Questions and Answers on a Nanobody Against an Avidin Family Protein

The target is an avidin family protein, possibly one domain of it: MSIYVSTSSAHVVLERWSIREAGNGQRHFVGFSILDCDGRVSTPIRSFDPVARTGTTASGSTYQLVGRAGHDKDAEYVWSHAAKAWNIETWKDVTQDLVPDWRQGLAVDKPVQDD
The starting design, and so the first lead, is a nanobody, numbered sequentially along the chain shown: DVQLVESGGGLVQAGGSLRLSCAASGFTFSDYSMYWGRQAPGKGREWVSGISSDGGRAAYASSVKGRFTISRDNAKNTLYLQMNNLKPEDTALYYCVKKDPSGRPGSDFLLEIDYWGQGTQVTVSS

Modelled complex:
Amino acid sequence: MSIYVSTSSAHVVLERWSIREAGNGQRHFVGFSILDCDGRVSTPIRSFDPVARTGTTASGSTYQLVGRAGHDKDAEYVWSHAAKAWNIETWKDVTQDLVPDWRQGLAVDKPVQDD
Amino acid sequence: DVQLVESGGGLVQAGGSLRLSCAASGFTFSDYSMYWGRQAPGKGREWVSGISSDGGRAAYASSVKGRFTISRDNAKNTLYLQMNNLKPEDTALYYCVKKDPSGRPGSDFLLEIDYWGQGTQVTVSS
């Protein structure tokens, strides 16, 4: 039993993130959660602002993507478990399609992401 | 099968230092983020620090930031906590923590099920 309060509604900050689309068309944020100090995979994305790189998800959590998009080992491990649990047999990385400037920390590289 | 064995605790005067170790076995250590937690007498368990699976990122509770350093050696399956400038309020049983997948529906996916070692006692005298 975990002693840390599990939240279904949280403000999540991800680094080395990606956005993945499951075969059923649902999209997920995937990345290293700074506050959890671990990989994290969101429930289906409900809204996403590719300029601010913020979103909301089915669980009610809000997401802020910081730094450039990338690949994170801890996040890949968590994704492998989430894909099994959610029966995601196929998926694709849609990061470049949704965030064409993914190689930059934010679209304008301003300190707004450092709260 | 999962075993987490903490060591390195003891009695130390305020301002002193200790280095805790946690020997891990029964799982692929390098696949997991690892954590230190603690429990002071009469209080609940508290998160202290965490470190990513490759050791490249670490996080700390505000009460220990700047004084404690988490590290790991994946070749030795060992987690460490260097504790400097110790204070009486750091007195606690310190635990190595591993997390496993949760089956909680409707939540974001992260590892939430804690495995805790037996703990190692740290006592800081004034």
């Amino acid at each position: 039993m975990s002693i840390y309060v599990s939240t279904s509604s949280a403000h999540v900050v991800l680094e080395r993130w990606s956005i993945r689309e499951a075969g059923n068309g649902q999209r997920h944020f995937v990345g290293f959660s700074i506050l959890d100090c671990d990989g994290r995979v969101s429930t289906p994305i409900r809204s996403f602002d590719p300029v601010a790189r913020t979103g909301t998800t089915a669980s009610g959590s809000t997401y802020q993507l910081v730094g450039r998009a990338g690949h994170d080992k801890d996040a890949e491990y968590v994704w492998s478990h989430a894909a099994k649990a959610w029966n995601i047999e196929t998926w694709k990385d849609v990061t470049q399609d949704l965030v064409p400037d993914w190689r930059q920390g934010l679209a304008v590289d301003k300190p707004v992401q450092d709260d | 099968d999962v075993q987490l064995v903490e060591s390195g605790g003891g009695l130390v005067q305020a301002g002193g230092s200790l280095r805790l170790s946690c020997a891990a076995s029964g799982f692929t250590f390098s696949d997991y983020s690892m954590y230190w937690g603690r429990q002071a007498p009469g209080k609940g368990r508290e998160w202290v620090s965490g470190i990513s699976s490759d050791g490249g990122r670490a996080a700390y509770a505000s009460s220990v930031k700047g004084r404690f350093t988490i590290s790991r050696d994946n070749a030795k399956n060992t987690l460490y906590l260097q504790m400097n400038n110790l204070k009486p309020e750091d007195t606690a049983l310190y635990y190595c923590v591993k997390k496993d997948p949760s089956g909680r529906p409707g939540s974001d996916f992260l590892l939430e099920i804690d495995y805790w070692g037996q703990g190692t006692q740290v006592t800081v005298s004034s």
Every structure and every outcome below is computed, with a model's own scoring of the interface standing in for a binding experiment, so nothing here has been measured.

Does S33D impair binding of this binder to the target? Yes, binding is predicted to be badly impaired, and the lead stays as it is. Ser33, in the binder's first loop, hydrogen-bonds to the target's Asp38 and Asp74. With Asp33 the model finds no pose it trusts, so there are no new contacts to read. A likely reason is repulsion, since the change sets a third negative charge beside two others.

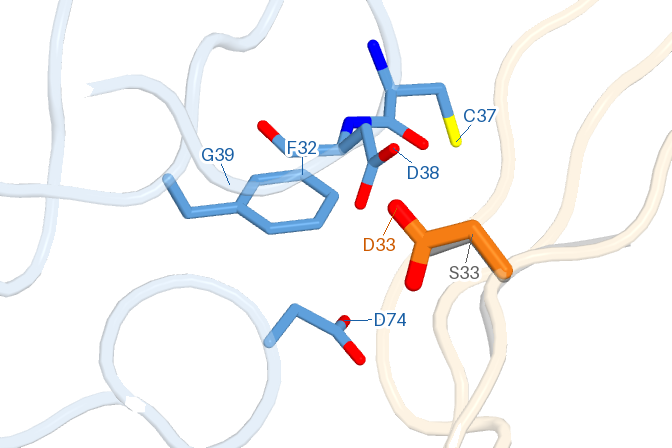
Close-up of S33D laid onto the earlier design's pose, with the old side chain gray, the new one orange, and target residues Phe32, Cys37, Asp38, Gly39 and Asp74 blue. In every panel, a dashed line is a polar contact in that particular model; the text goes by what most predictions agree on, which may be fewer bonds.

Would the S53L variant outcompete the current lead for the target? No, it would plausibly lose, and by a wide predicted margin. Ser53, in the second loop, bonds to the target's Asp74 through both its backbone and its side chain. Leu53 again leaves the model without a reliable pose. Leucine's side chain cannot hydrogen-bond, which probably matters next to an acid.

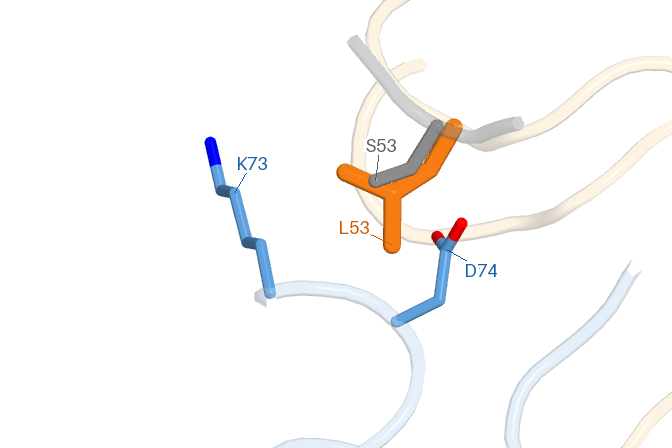
Close-up of S53L, with target residues Lys73 and Asp74 drawn.

Is the binding of the binder to the target lower or higher after P101R? Lower, by prediction, so the lead is unchanged. Pro101, in the third loop, rests against the target's His81. Arg101 leaves His81, forms a salt bridge with Asp38 and lies against Tyr77 and Val78. On paper that looks like a gain, and the contacts do not explain why the round is lost.

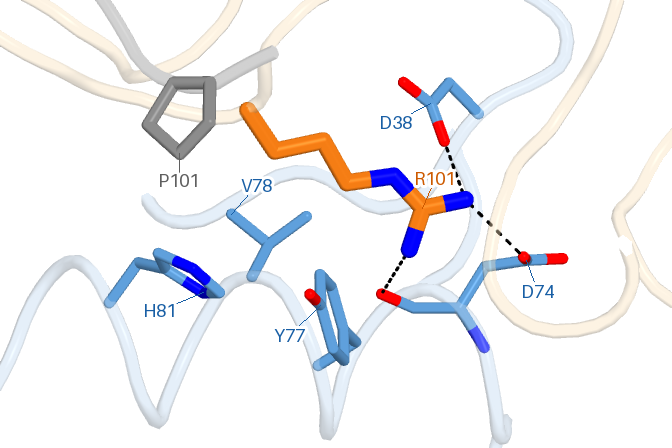
Close-up of P101R, with target residues Asp38, Asp74, Tyr77, Val78 and His81 drawn.

Should I expect E112R to leave binding to the target intact, or change it? Change it, for the worse, according to the model, and the lead holds. Glu112, late in the third loop, only grazes the target's Ser6, and Arg112 only grazes Ile3 and Val5. Meanwhile the binder's Asp31 loses its contact with the target's Tyr77. The new side chain seems to gain too little to offset that.

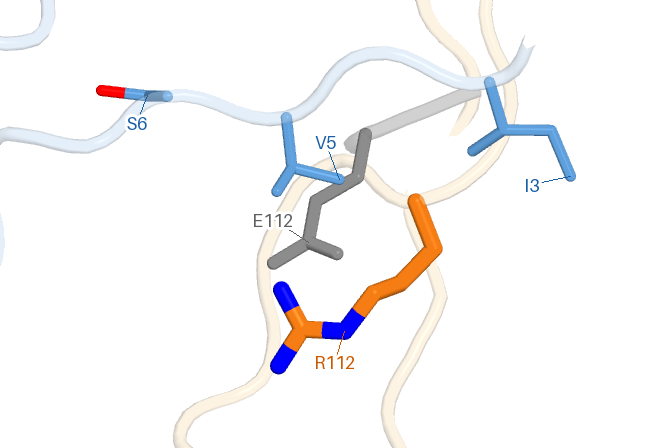
Close-up of E112R, with target residues Ile3, Val5 and Ser6 drawn.

What is the binding consequence of the D114A variant for the target? Enhanced binding, as predicted, and Ala114 is carried forward in the new lead. Asp114, at the end of the third loop, sits against the target's Tyr4, while Ala114 merely grazes Ile3. Contact is lost rather than gained, so the benefit may come from no longer holding a charged group against a largely greasy patch.

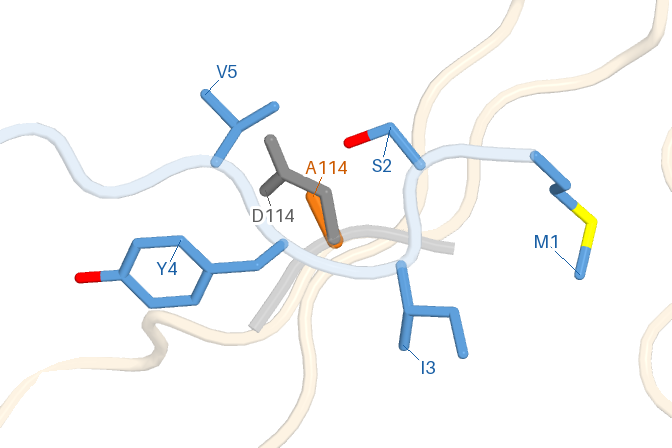
Close-up of D114A, with target residues Met1, Ser2, Ile3, Tyr4 and Val5 drawn.

Does L110K, made on the lead with Ala114, impair binding? No, it improves predicted binding, and Lys110 joins the lead. Leu110, in the third loop, has only light contact with the target's Thr7, Asp36, Gly39, Arg40 and Val78. Lys110 ends up near Arg40, a like charge that would normally count against it. The listed contacts therefore do not account for the gain.

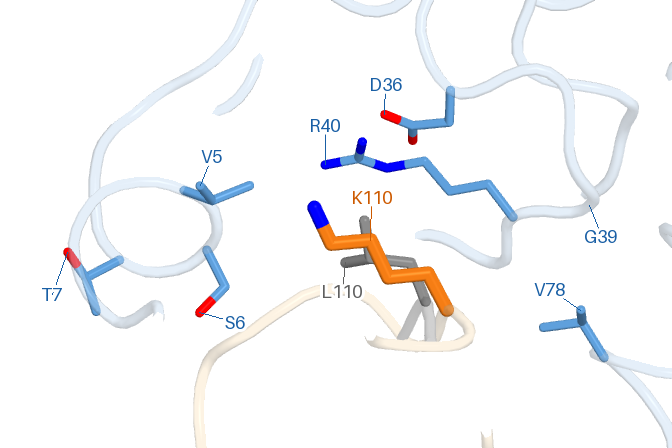
Close-up of L110K, with target residues Val5, Ser6, Thr7, Asp36, Gly39, Arg40 and Val78 drawn.

Would the F109Y variant outcompete the current lead? Plausibly not; the two look evenly matched in the model, and the lead keeps Phe109. This third-loop residue pairs backbone to backbone with the target's Val41 and sets its ring among His81, Ala82, Ala85 and Trp86. Tyr109 keeps every one of those contacts. The aromatic ring is probably what counts, with the added hydroxyl making little difference.

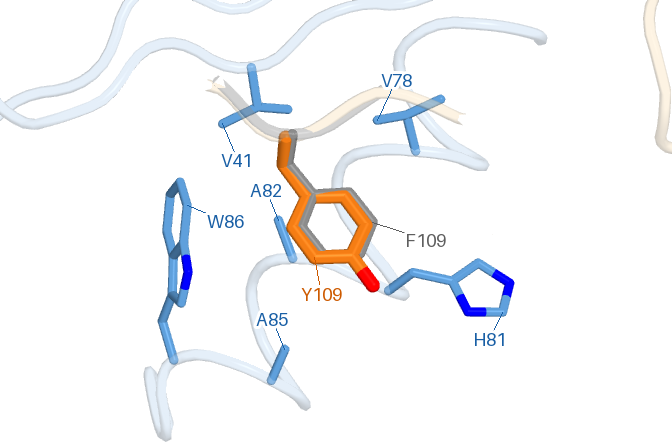
Close-up of F109Y, with target residues Val41, Val78, His81, Ala82, Ala85 and Trp86 drawn.

Is binding lower or higher after D108E? Far lower, by prediction, and the change is dropped. Asp108, in the third loop, has a salt bridge with the target's Arg40, touches Ser42 and hydrogen-bonds to Tyr63 and the backbone of Thr43. Glu108 keeps the salt bridge and bonds to Ser59 and Ser61, but loses the other three partners. In the first loop, Asp31 loses Tyr77 and Ser33 loses the backbone of Cys37, while Pro101 gains Tyr77. The charge is the same, so the extra length is the likely problem.

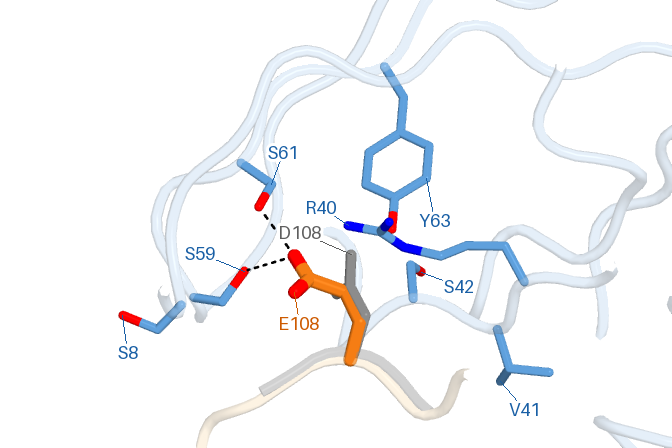
Close-up of D108E, with target residues Ser8, Arg40, Val41, Ser42, Ser59, Ser61 and Tyr63 drawn.

Should I expect S53Y to leave binding intact, or change it? Change it, much for the worse in the model, so Ser53 stays. Both hydrogen bonds to the target's Asp74 disappear, and Tyr53 lies against Lys73 and Asp74 instead. Ser30, Asp31 and Tyr32 of the first loop also lose contacts with Lys73 or Tyr77, though Pro101 gains Tyr77. Tyrosine is probably too bulky here.

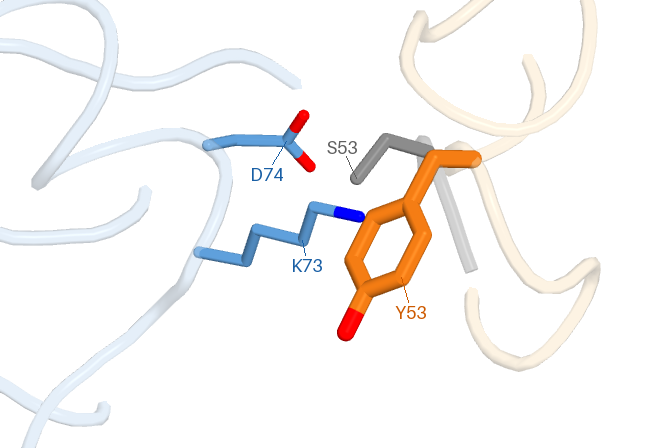
Close-up of S53Y, with target residues Lys73 and Asp74 drawn.

What does L111N do to binding? It leaves predicted binding essentially unaltered, and the lead keeps Leu111. In the third loop, Leu111 makes greasy contact with the target's Tyr77 and Val78. Asn111 gives those up and hydrogen-bonds to Asp38 instead. One kind of contact appears to pay for the other.

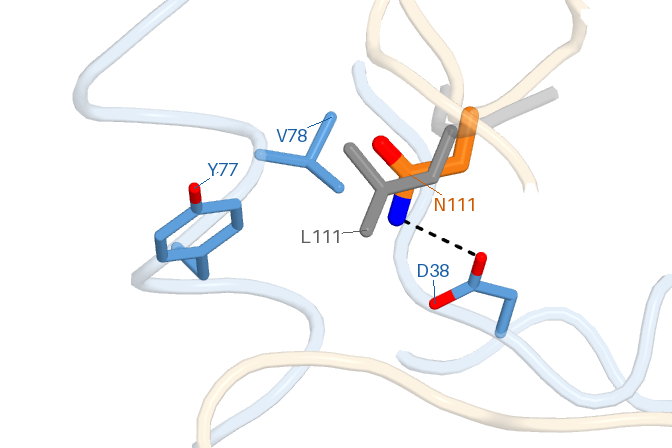
Close-up of L111N, with target residues Asp38, Tyr77 and Val78 drawn.

Does E112R, now tried on the lead with Lys110 and Ala114, impair binding? No, it is predicted to improve binding, and Arg112 enters the lead. Glu112 has no steady contact with the target here, and Arg112 only grazes Tyr4. The same change lost in the starting design, so its value seems to depend on its surroundings. Which of the two earlier changes matters is not isolated, and the contacts are too slight to say why.

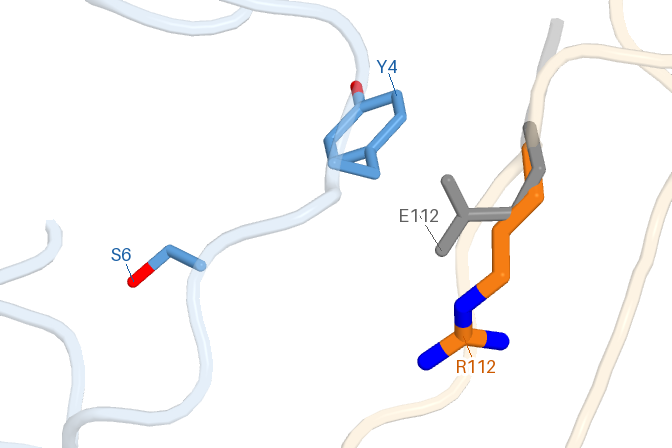
Close-up of E112R in the later lead, with target residues Tyr4 and Ser6 drawn.

Would the S107Y variant outcompete the current lead? No, it would plausibly lose, by the model's estimate. Ser107, in the third loop, lightly meets the target's Thr43, Ser59 and Trp86. Tyr107 turns up against Thr7 and Ser8 instead, and the neighboring Phe109 gains Val78. More contact does not mean a better prediction here; the large ring may simply not fit where serine sat.

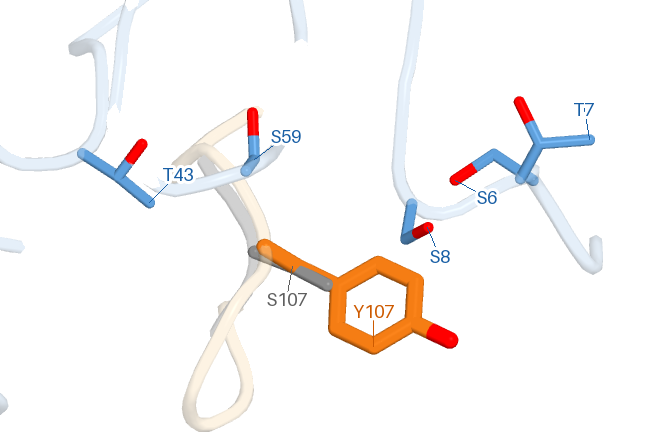
Close-up of S107Y, with target residues Ser6, Thr7, Ser8, Thr43 and Ser59 drawn.

Is binding lower or higher after S33N? Far lower, by prediction, and Ser33 remains in the lead. Asn33 still hydrogen-bonds to the target's Asp38 and Asp74 but loses the bond to the backbone of Cys37. In the second loop, Ser52 comes away from Phe32, and the backbone of Ser53 lets go of Asp74. Asparagine is neutral, so charge cannot be the fault; its larger size is a plausible one.

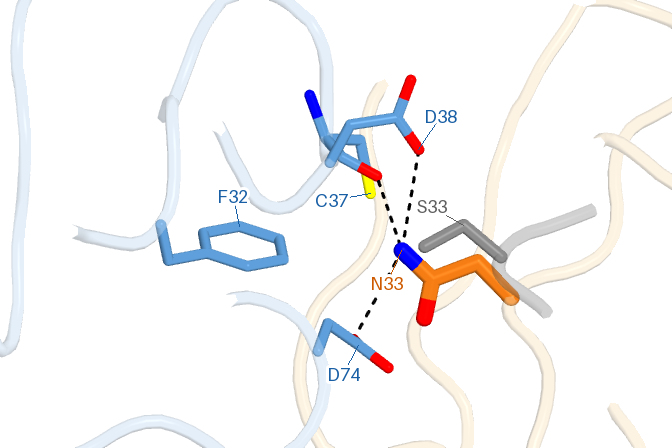
Close-up of S33N, with target residues Phe32, Cys37, Asp38 and Asp74 drawn.

Should I expect D108Q to leave binding intact, or change it? Change it, again much for the worse in the model, so Asp108 stays. Gln108 loses the salt bridge with the target's Arg40 and the hydrogen bonds to Tyr63 and Thr43, keeping only passing contacts. Phe109 loses its backbone pairing with Val41 while gaining Val78, and Lys110 moves away from Arg40. Glutamine is both longer and uncharged, and either could hurt.

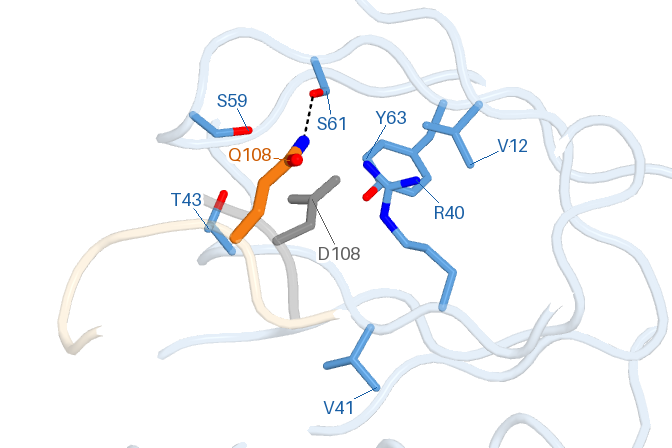
Close-up of D108Q, with target residues Val12, Arg40, Val41, Thr43, Ser59, Ser61 and Tyr63 drawn.

What does S52D do to binding? It sharply reduces predicted binding, and the lead stands. Ser52, in the second loop, lies against the target's Phe32, and Asp52 still does. Arg57 gains Ile34, and Pro101 and Phe109 gain Val78, but the backbone of Ser53 loses Asp74. A charge placed against an aromatic ring with no positive partner of its own is a likely cost.

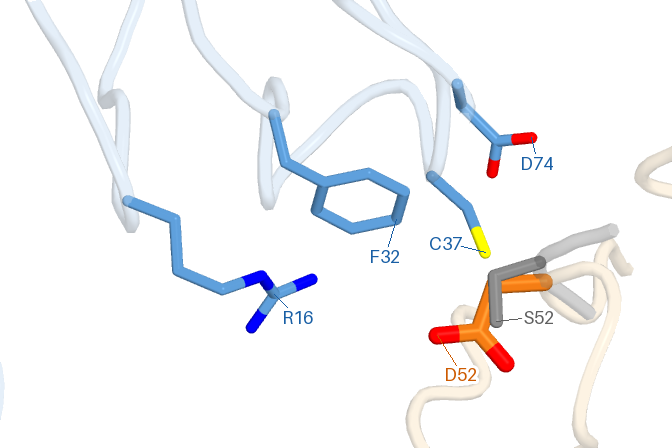
Close-up of S52D, with target residues Arg16, Phe32, Cys37 and Asp74 drawn.

Which design leads at the end? The one carrying L110K/E112R/D114A, predicted to bind far better than the start: DVQLVESGGGLVQAGGSLRLSCAASGFTFSDYSMYWGRQAPGKGREWVSGISSDGGRAAYASSVKGRFTISRDNAKNTLYLQMNNLKPEDTALYYCVKKDPSGRPGSDFKLRIAYWGQGTQVTVSS

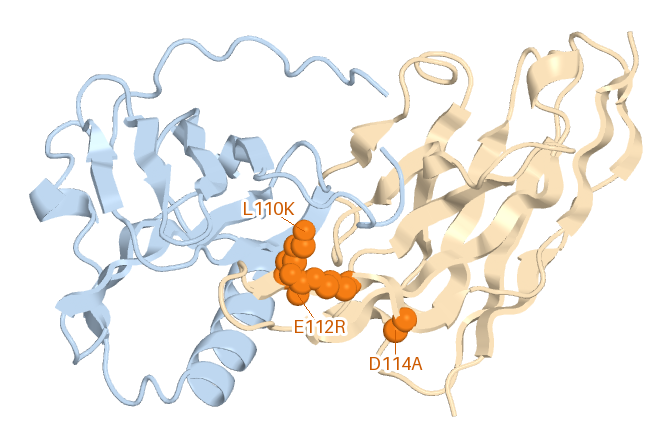
The whole final complex, with the target pale blue, the binder pale orange, and the side chains that differ from the start shown as orange spheres.

So what does this target want from a binder? The predictions favor small, neutral, hydrogen-bonding side chains facing its acidic Asp38 and Asp74. Serine at 33 and 53 fills that role, and every replacement tried there fares far worse. Ser52, against Phe32, is also best left alone, at least where aspartate is the alternative. At 108 they favor a short acid for Arg40 and its neighbors, since neither a longer acid nor a neutral amide holds up. At 109 they favor an aromatic ring, phenylalanine or tyrosine, among His81, Ala82, Ala85 and Trp86. Position 111 accepts either a greasy or a polar side chain, while arginine at 101 and tyrosine at 107 are better avoided. Near the end of the third loop, alanine at 114 helps by itself, lysine at 110 helps once that alanine is present, and arginine at 112 helps only after both, for reasons the contacts leave open. Arg57, which forms a salt bridge with the target's Glu15, and Tyr32 and Tyr35, which hydrogen-bond to it, also look worth keeping, though no round tests them.